Shaping a nanobody against a SnoaL-like domain

A surface that mixes oily side chains, charges and exposed backbone poses a chemical problem: a binder must cover the nonpolar parts without leaving polar groups stripped of water and unpaired. The site considered here, on a SnoaL-like domain-containing protein from Pseudomonadota, is such a surface, with helical leucine and alanine residues beside loops bearing tyrosine, glutamate and arginine. All structures and binding effects described here, however reasonable they seem, are computed rather than measured.

Target sequence: MTANFTGPLEDRVAIREVIETYADAVNRFDEELWASLWVEDSHWDLSHYPELGIVNGKRAIVDLWRSAMPAYPQLSFMVTIGAIRVDGDAAEARAYISEVYAEPGTERDKRARACYNDRLVRRDGRWFLQSRVFNIIHQT

Starting nanobody: QLQLVESGGGLVQAGGSMRLSCAASGTLNIDEMGWHRQAPGKQRELVAKIDDDGIYYDDSVKGRFTISRDNTKNTVYLQMNSLKVEDTAVYYCAANPNKDARLYYWGQGTQVTVSS

The two are predicted to dock like this:
């Protein structure tokens, strides 16, 4: 039976903090903090939406995220971590996302529930997102 | 990748008119196009948008502004009449190729300044 949480405790805590810091940066609209979580050779796989595909490289990832922020000033982003598995300087994680937001021009809340499947790398003593694969579970 | 090129803007006297236009480059279908504005120190706010479901105007511009779209050129227009000093802001063209993805593309913005 494979455990959901494996590897050194210190690494698992640091990875939790990366994933939770991601959510905090989204909720606070903190671009600098959000950007700091990605390694330069990273991938944001949004191919669930054909128009977006896979966004390659930190600069492109941050540019796309910055572009989205002004339209959803009341977005709420919650995360629950399902798994963290560390293997040396590499790790994978599974994170469940709950977002509440409103379309521009309306006050009615919409919801998205999703899952991220992540790969992380340790560089210079810190953990970073190398890839995040987004999959929708349900969206109203 | 979608890029938006805005034109128009500038200085106009209160009561005057101005037309903004914005062309989207690329071949993507675009569900929604529209205009937002941002005055200094304020949040960016929706002014008008158009999609397959219809047209939306903010209450502050109804009857004065008209949005239209030429789908053959992926171009959106904002005709602004009876301009007021409170319409002074940076106006941003916005495009949302897929509303469920919640990712907007924005122009660089064009300043509209209404003087009394």

Residues are numbered sequentially along each chain, not by an antibody scheme. Each design is made from the best one so far, called the template. In the starting model, the binder's CDR3 loop lies against target residues including Y49, E51, L64 and Y72, while its CDR2 and framework meet the target loop around P104 and G105.

The first design swaps P to L at position 97 and L to Y at position 103, and shows a predicted loss of affinity relative to the template. In the template's CDR3, P97 rests against target E51, and L103 against target L52, L64 and A68. The variant cannot be placed reliably on the target, so its contacts offer no explanation and neither swap can be singled out.

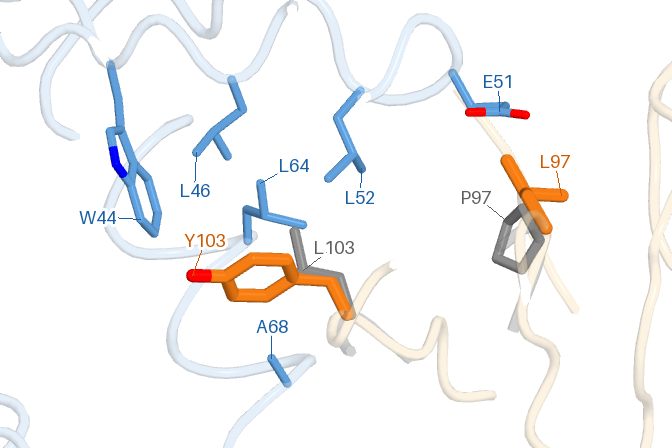
P to L at 97 and L to Y at 103 near target E51, L52, L64 and A68, with old side chains gray, new ones orange and target residues blue. In every panel, a dashed line is a polar contact in that particular model; some don't hold up in repeat predictions, and the text doesn't count them.

With Y to E at position 56 and N to L at position 96, the modelled interface is likely better than the template's. In CDR2, Y56 lies against target G105, whereas E56 forms a salt bridge with target R108, despite the like charge of target E103 nearby. Binder N96 only grazes target Y72, and L96 has no lasting contact. Framework L46 moves from target P104 to a backbone hydrogen bond with G105. The new charge pair is a plausible cause, though the swaps come together. Both are carried forward.

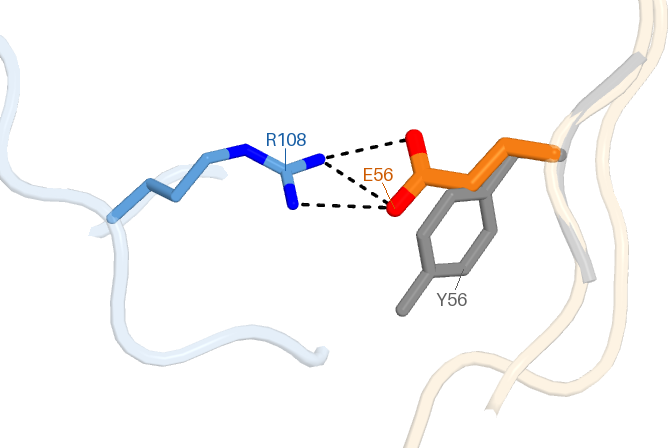
Y to E at 56 beside target R108, with the old binder laid onto the new pose.

For A to S at position 101, binding is expected to rise sharply. This CDR3 residue keeps its packing against target Y49, and the added hydroxyl hydrogen bonds to target E51. Serine seems to give the carboxylate a partner at little cost in space. This design becomes the template.

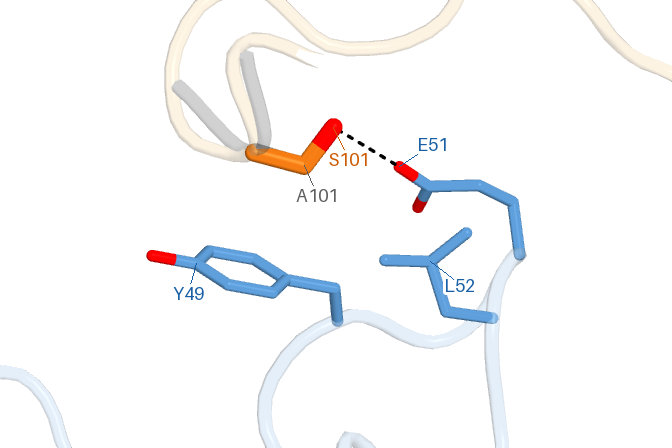
A to S at 101 among target Y49, E51 and L52.

The binder with E to Y at position 56 and S to A at position 101 is predicted to be far weaker than the template. These reversions remove the salt bridge to target R108 and the serine's hydrogen bond to target E51. The pose shifts, and binder L46 loses its backbone bond to target G105. The retained L96 appears unable to sustain the earlier gains alone.

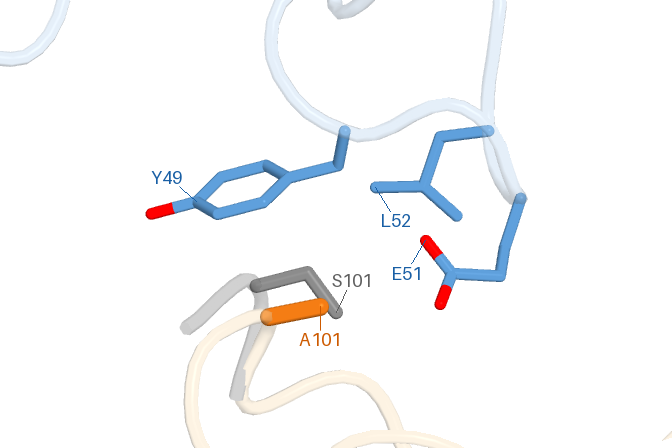
S to A at 101 among target Y49, E51 and L52.

When Y to I at position 104 is put into the binder, predicted affinity holds. The CDR3 tyrosine touches target Y72 and P104, while isoleucine keeps only P104. The aromatic ring therefore seems dispensable, but without a gain the template stays as it is.

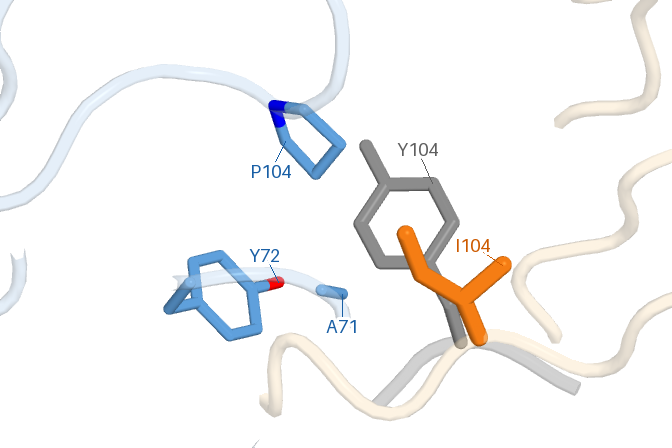
Y to I at 104 near target A71, Y72 and P104.

Compared with the template, the binder carrying E to Y at position 56 and L to F at position 103 shows a large loss of predicted affinity. Phenylalanine keeps the leucine's contacts with target L64 and A68 and also reaches W44 and L52. Y56, however, gives up the salt bridge to target R108, and binder L46 again loses its bond to target G105. Any benefit of the wider packing is apparently outweighed.

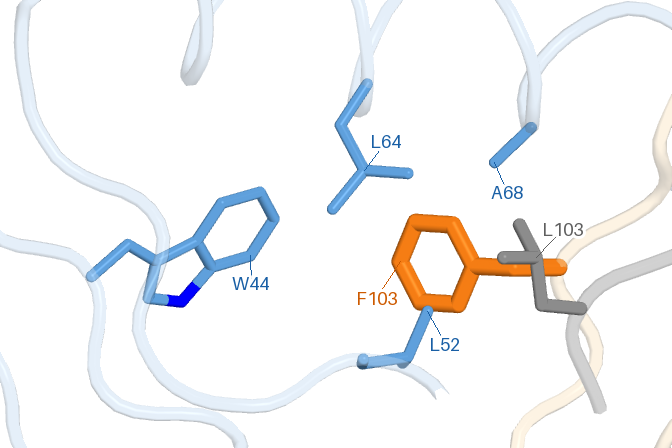
L to F at 103 among target W44, L52, L64 and A68.

For S to I at position 101, the computed interface is likely far worse than the template's. Isoleucine lies against target Y49 and L52 but cannot replace the serine's hydrogen bond to target E51. As with alanine, a nonpolar side chain seems to serve this acidic neighbour poorly.

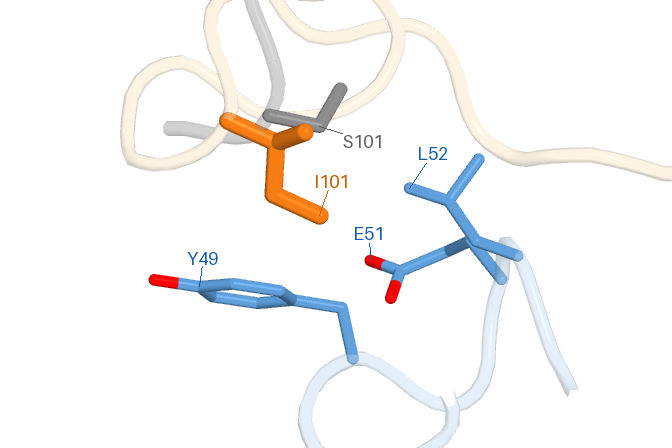
S to I at 101 among target Y49, E51 and L52.

With D to S at position 100 and L to Y at position 103, binding is expected to rise. Binder S100 keeps the aspartate's backbone hydrogen bonds to target Y49 and Q139 while shedding a negative charge. Binder Y103 retains packing on target L64 and A68, adds L52, and hydrogen bonds to S67. Tyrosine plausibly suits a nonpolar patch with a polar rim, though charge removal may also contribute. Both swaps enter the template. Their success casts suspicion on L97 in the first design, although the background differs.

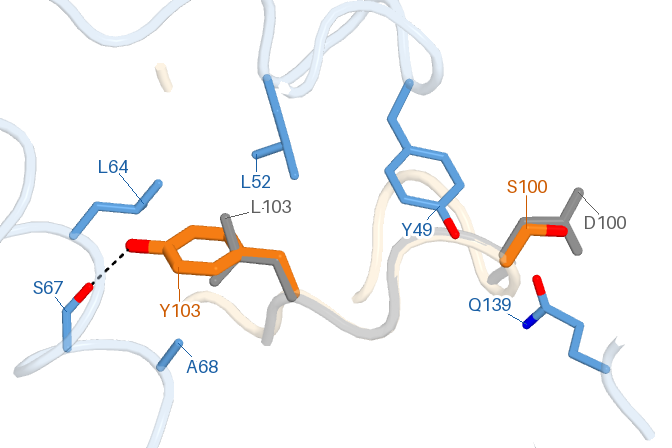
D to S at 100 and L to Y at 103 with target Y49, L52, L64, S67, A68 and Q139.

The binder with R to L at position 102 is a much weaker predicted partner than the template. In CDR3, R102 lies against target Y72 and Y101, bonds through its backbone to Y72, and forms a salt bridge with target E99. The variant yields no trustworthy pose, so the cause is uncertain; a shorter, branched side chain may fit poorly among these rings.

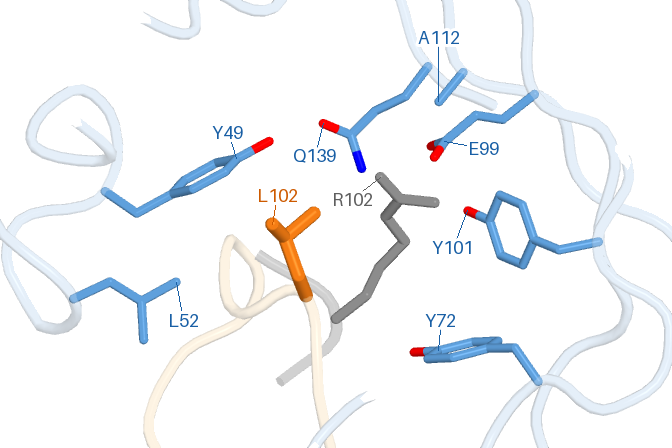
R to L at 102 near target Y72, E99 and Y101, with the variant laid onto the earlier design's pose.

When N to F at position 98 is introduced, predicted affinity falls. The CDR3 asparagine hydrogen bonds to target E51, whereas phenylalanine only rests against P50 and E51. Binder S100 also loses its backbone bond to target Y49, and binder S101 its packing there. The cost may reflect both the missing polar contact and the disturbed neighbours.

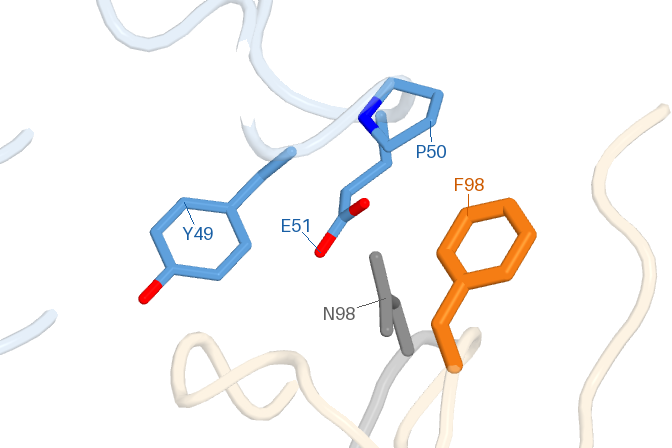
N to F at 98 beside target Y49, P50 and E51.

Relative to the template, the binder carrying E to W at position 56 shows a large drop in computed affinity. Tryptophan lies against target G105 and hydrogen bonds to its backbone, but the salt bridge to target R108 disappears. Binder L46 retreats from target G105 and T106 to P104. This lone swap supports the inference that glutamate matters both for its charge and for how the framework sits on the loop.

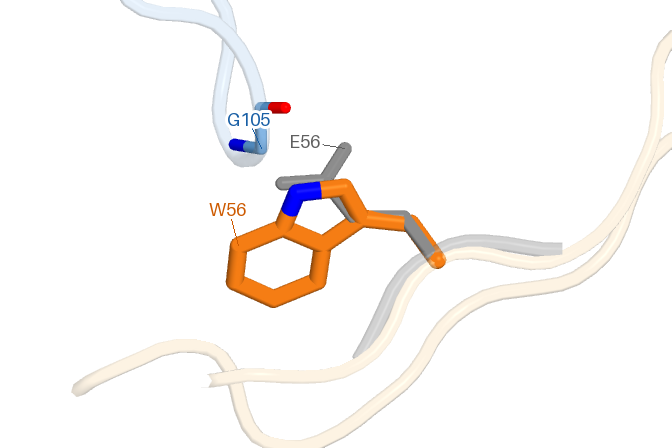
E to W at 56 beside target G105, with the old binder laid onto the new pose.

With E to N ruled by no special constraint elsewhere in the chain, the next design swaps N to E at position 98 and S to F at position 101, and its modelled interface is likely far worse than the template's. Both original residues hydrogen bond to target E51, and neither replacement does. Binder E98 scarcely meets that like-charged residue. Binder F101 spreads over target Y49, A112, I136 and Q139, while binder S100 loses its backbone bonds. New packing seems a poor exchange for this polar network.

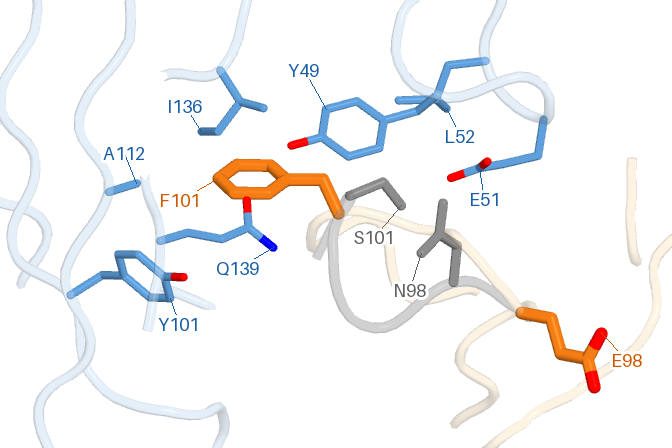
N to E at 98 and S to F at 101 with target Y49, E51, A112, I136 and Q139.

For E to Y at position 56 together with Y to L at position 103, binding is expected to fall steeply. Leucine still covers target L52, L64 and A68 but lacks the hydrogen bond to S67. Y56 again trades target R108 for G105, and binder L46 loses its backbone bond. The share of each swap is unresolved.

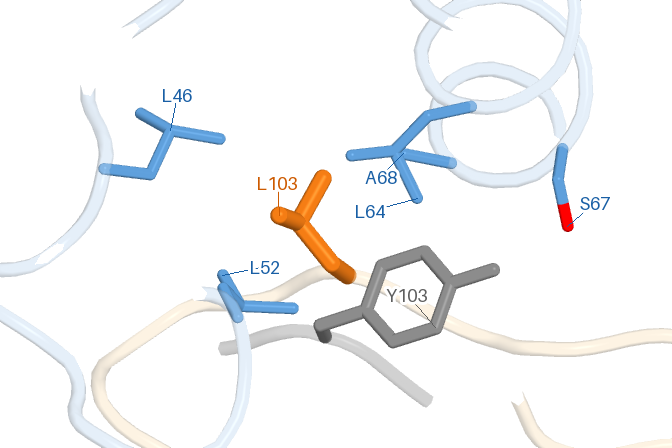
Y to L at 103 among target L52, L64, S67 and A68.

The binder with R to F at position 102 is predicted to be comparable to the template, which is retained. Phenylalanine loses the contacts with target E99 and Y101, but keeps the backbone bond to Y72 and settles against target Y49, L52, L64, A68 and Y72. The salt bridge thus appears replaceable by broad aromatic packing, which leucine presumably cannot supply.

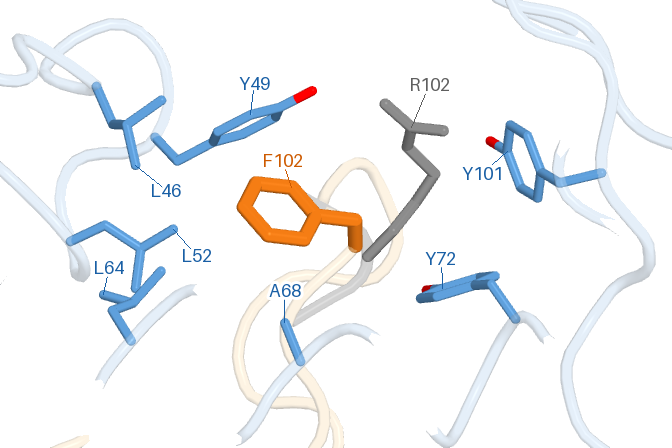
R to F at 102 among target Y49, L52, L64, A68, Y72 and Y101.

When N to Y at position 98 and S to N at position 100 are put in together, predicted affinity holds, and the template is unchanged. Binder Y98 trades the hydrogen bond to target E51 for packing on P50 and E51, while binder N100 keeps only the backbone bond to target Q139. New contacts of binder P97 with target E51 and binder R102 with target Y49 may compensate, but the difference from phenylalanine at 98 is not clearly explained.

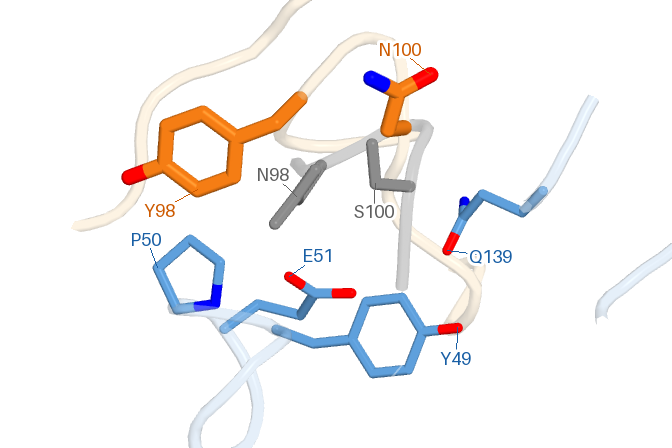
N to Y at 98 and S to N at 100 with target Y49, P50, E51 and Q139.

Against the template, the binder carrying L to I at position 28 and K to S at position 49 shows a loss of predicted affinity. L28 in CDR1 only brushes target E51, K49 in CDR2 sits near the like charge of target R108, and neither replacement makes a stable contact. Relieving that repulsion might be expected to help, so the contacts do not explain the result.

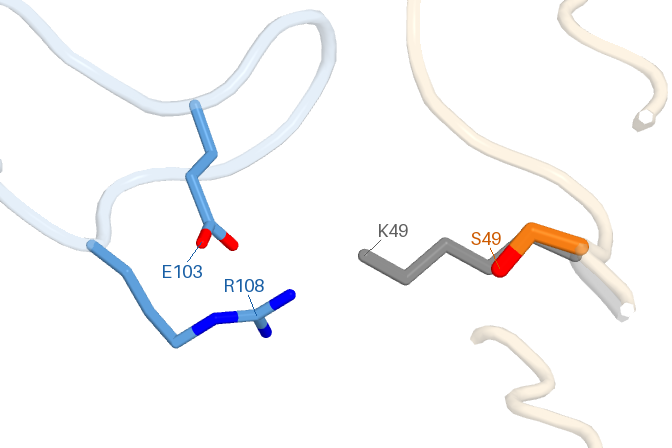
K to S at 49 near target E103 and R108.

The best design overall carries Y to E at position 56, N to L at position 96, D to S at position 100, A to S at position 101 and L to Y at position 103. It is predicted to bind far better than the starting nanobody, with a confidently modelled interface.

Final nanobody: QLQLVESGGGLVQAGGSMRLSCAASGTLNIDEMGWHRQAPGKQRELVAKIDDDGIEYDDSVKGRFTISRDNTKNTVYLQMNSLKVEDTAVYYCAALPNKSSRYYYWGQGTQVTVSS

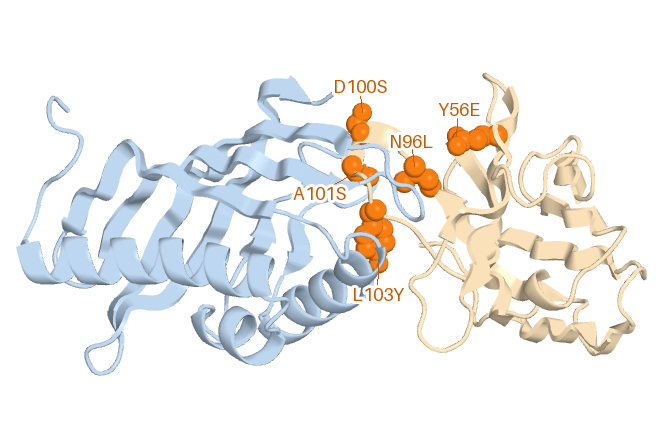
The whole final complex, with the target pale blue, the binder pale orange and side chains that differ from the start as orange spheres.

The predictions favor a binder that holds this target through both CDR3 and the adjoining CDR2 and framework. Position 56 is best served by glutamate, which pairs with target R108 and accompanies the backbone bond from binder L46 to target G105. Target E51 favors small hydrogen bond donors: serine at binder position 101 and, less strictly, asparagine at 98. Binder position 100 works mainly through its backbone, 102 accepts arginine or phenylalanine against target Y72, and 104 tolerates isoleucine. Tyrosine at 103, favored together with serine at 100, covers the target's helical patch and reaches S67. The predictions argue against aromatic residues at binder position 56, nonpolar ones at 101, leucine at 102, and changing 28 and 49 together merely because their contacts look unhelpful.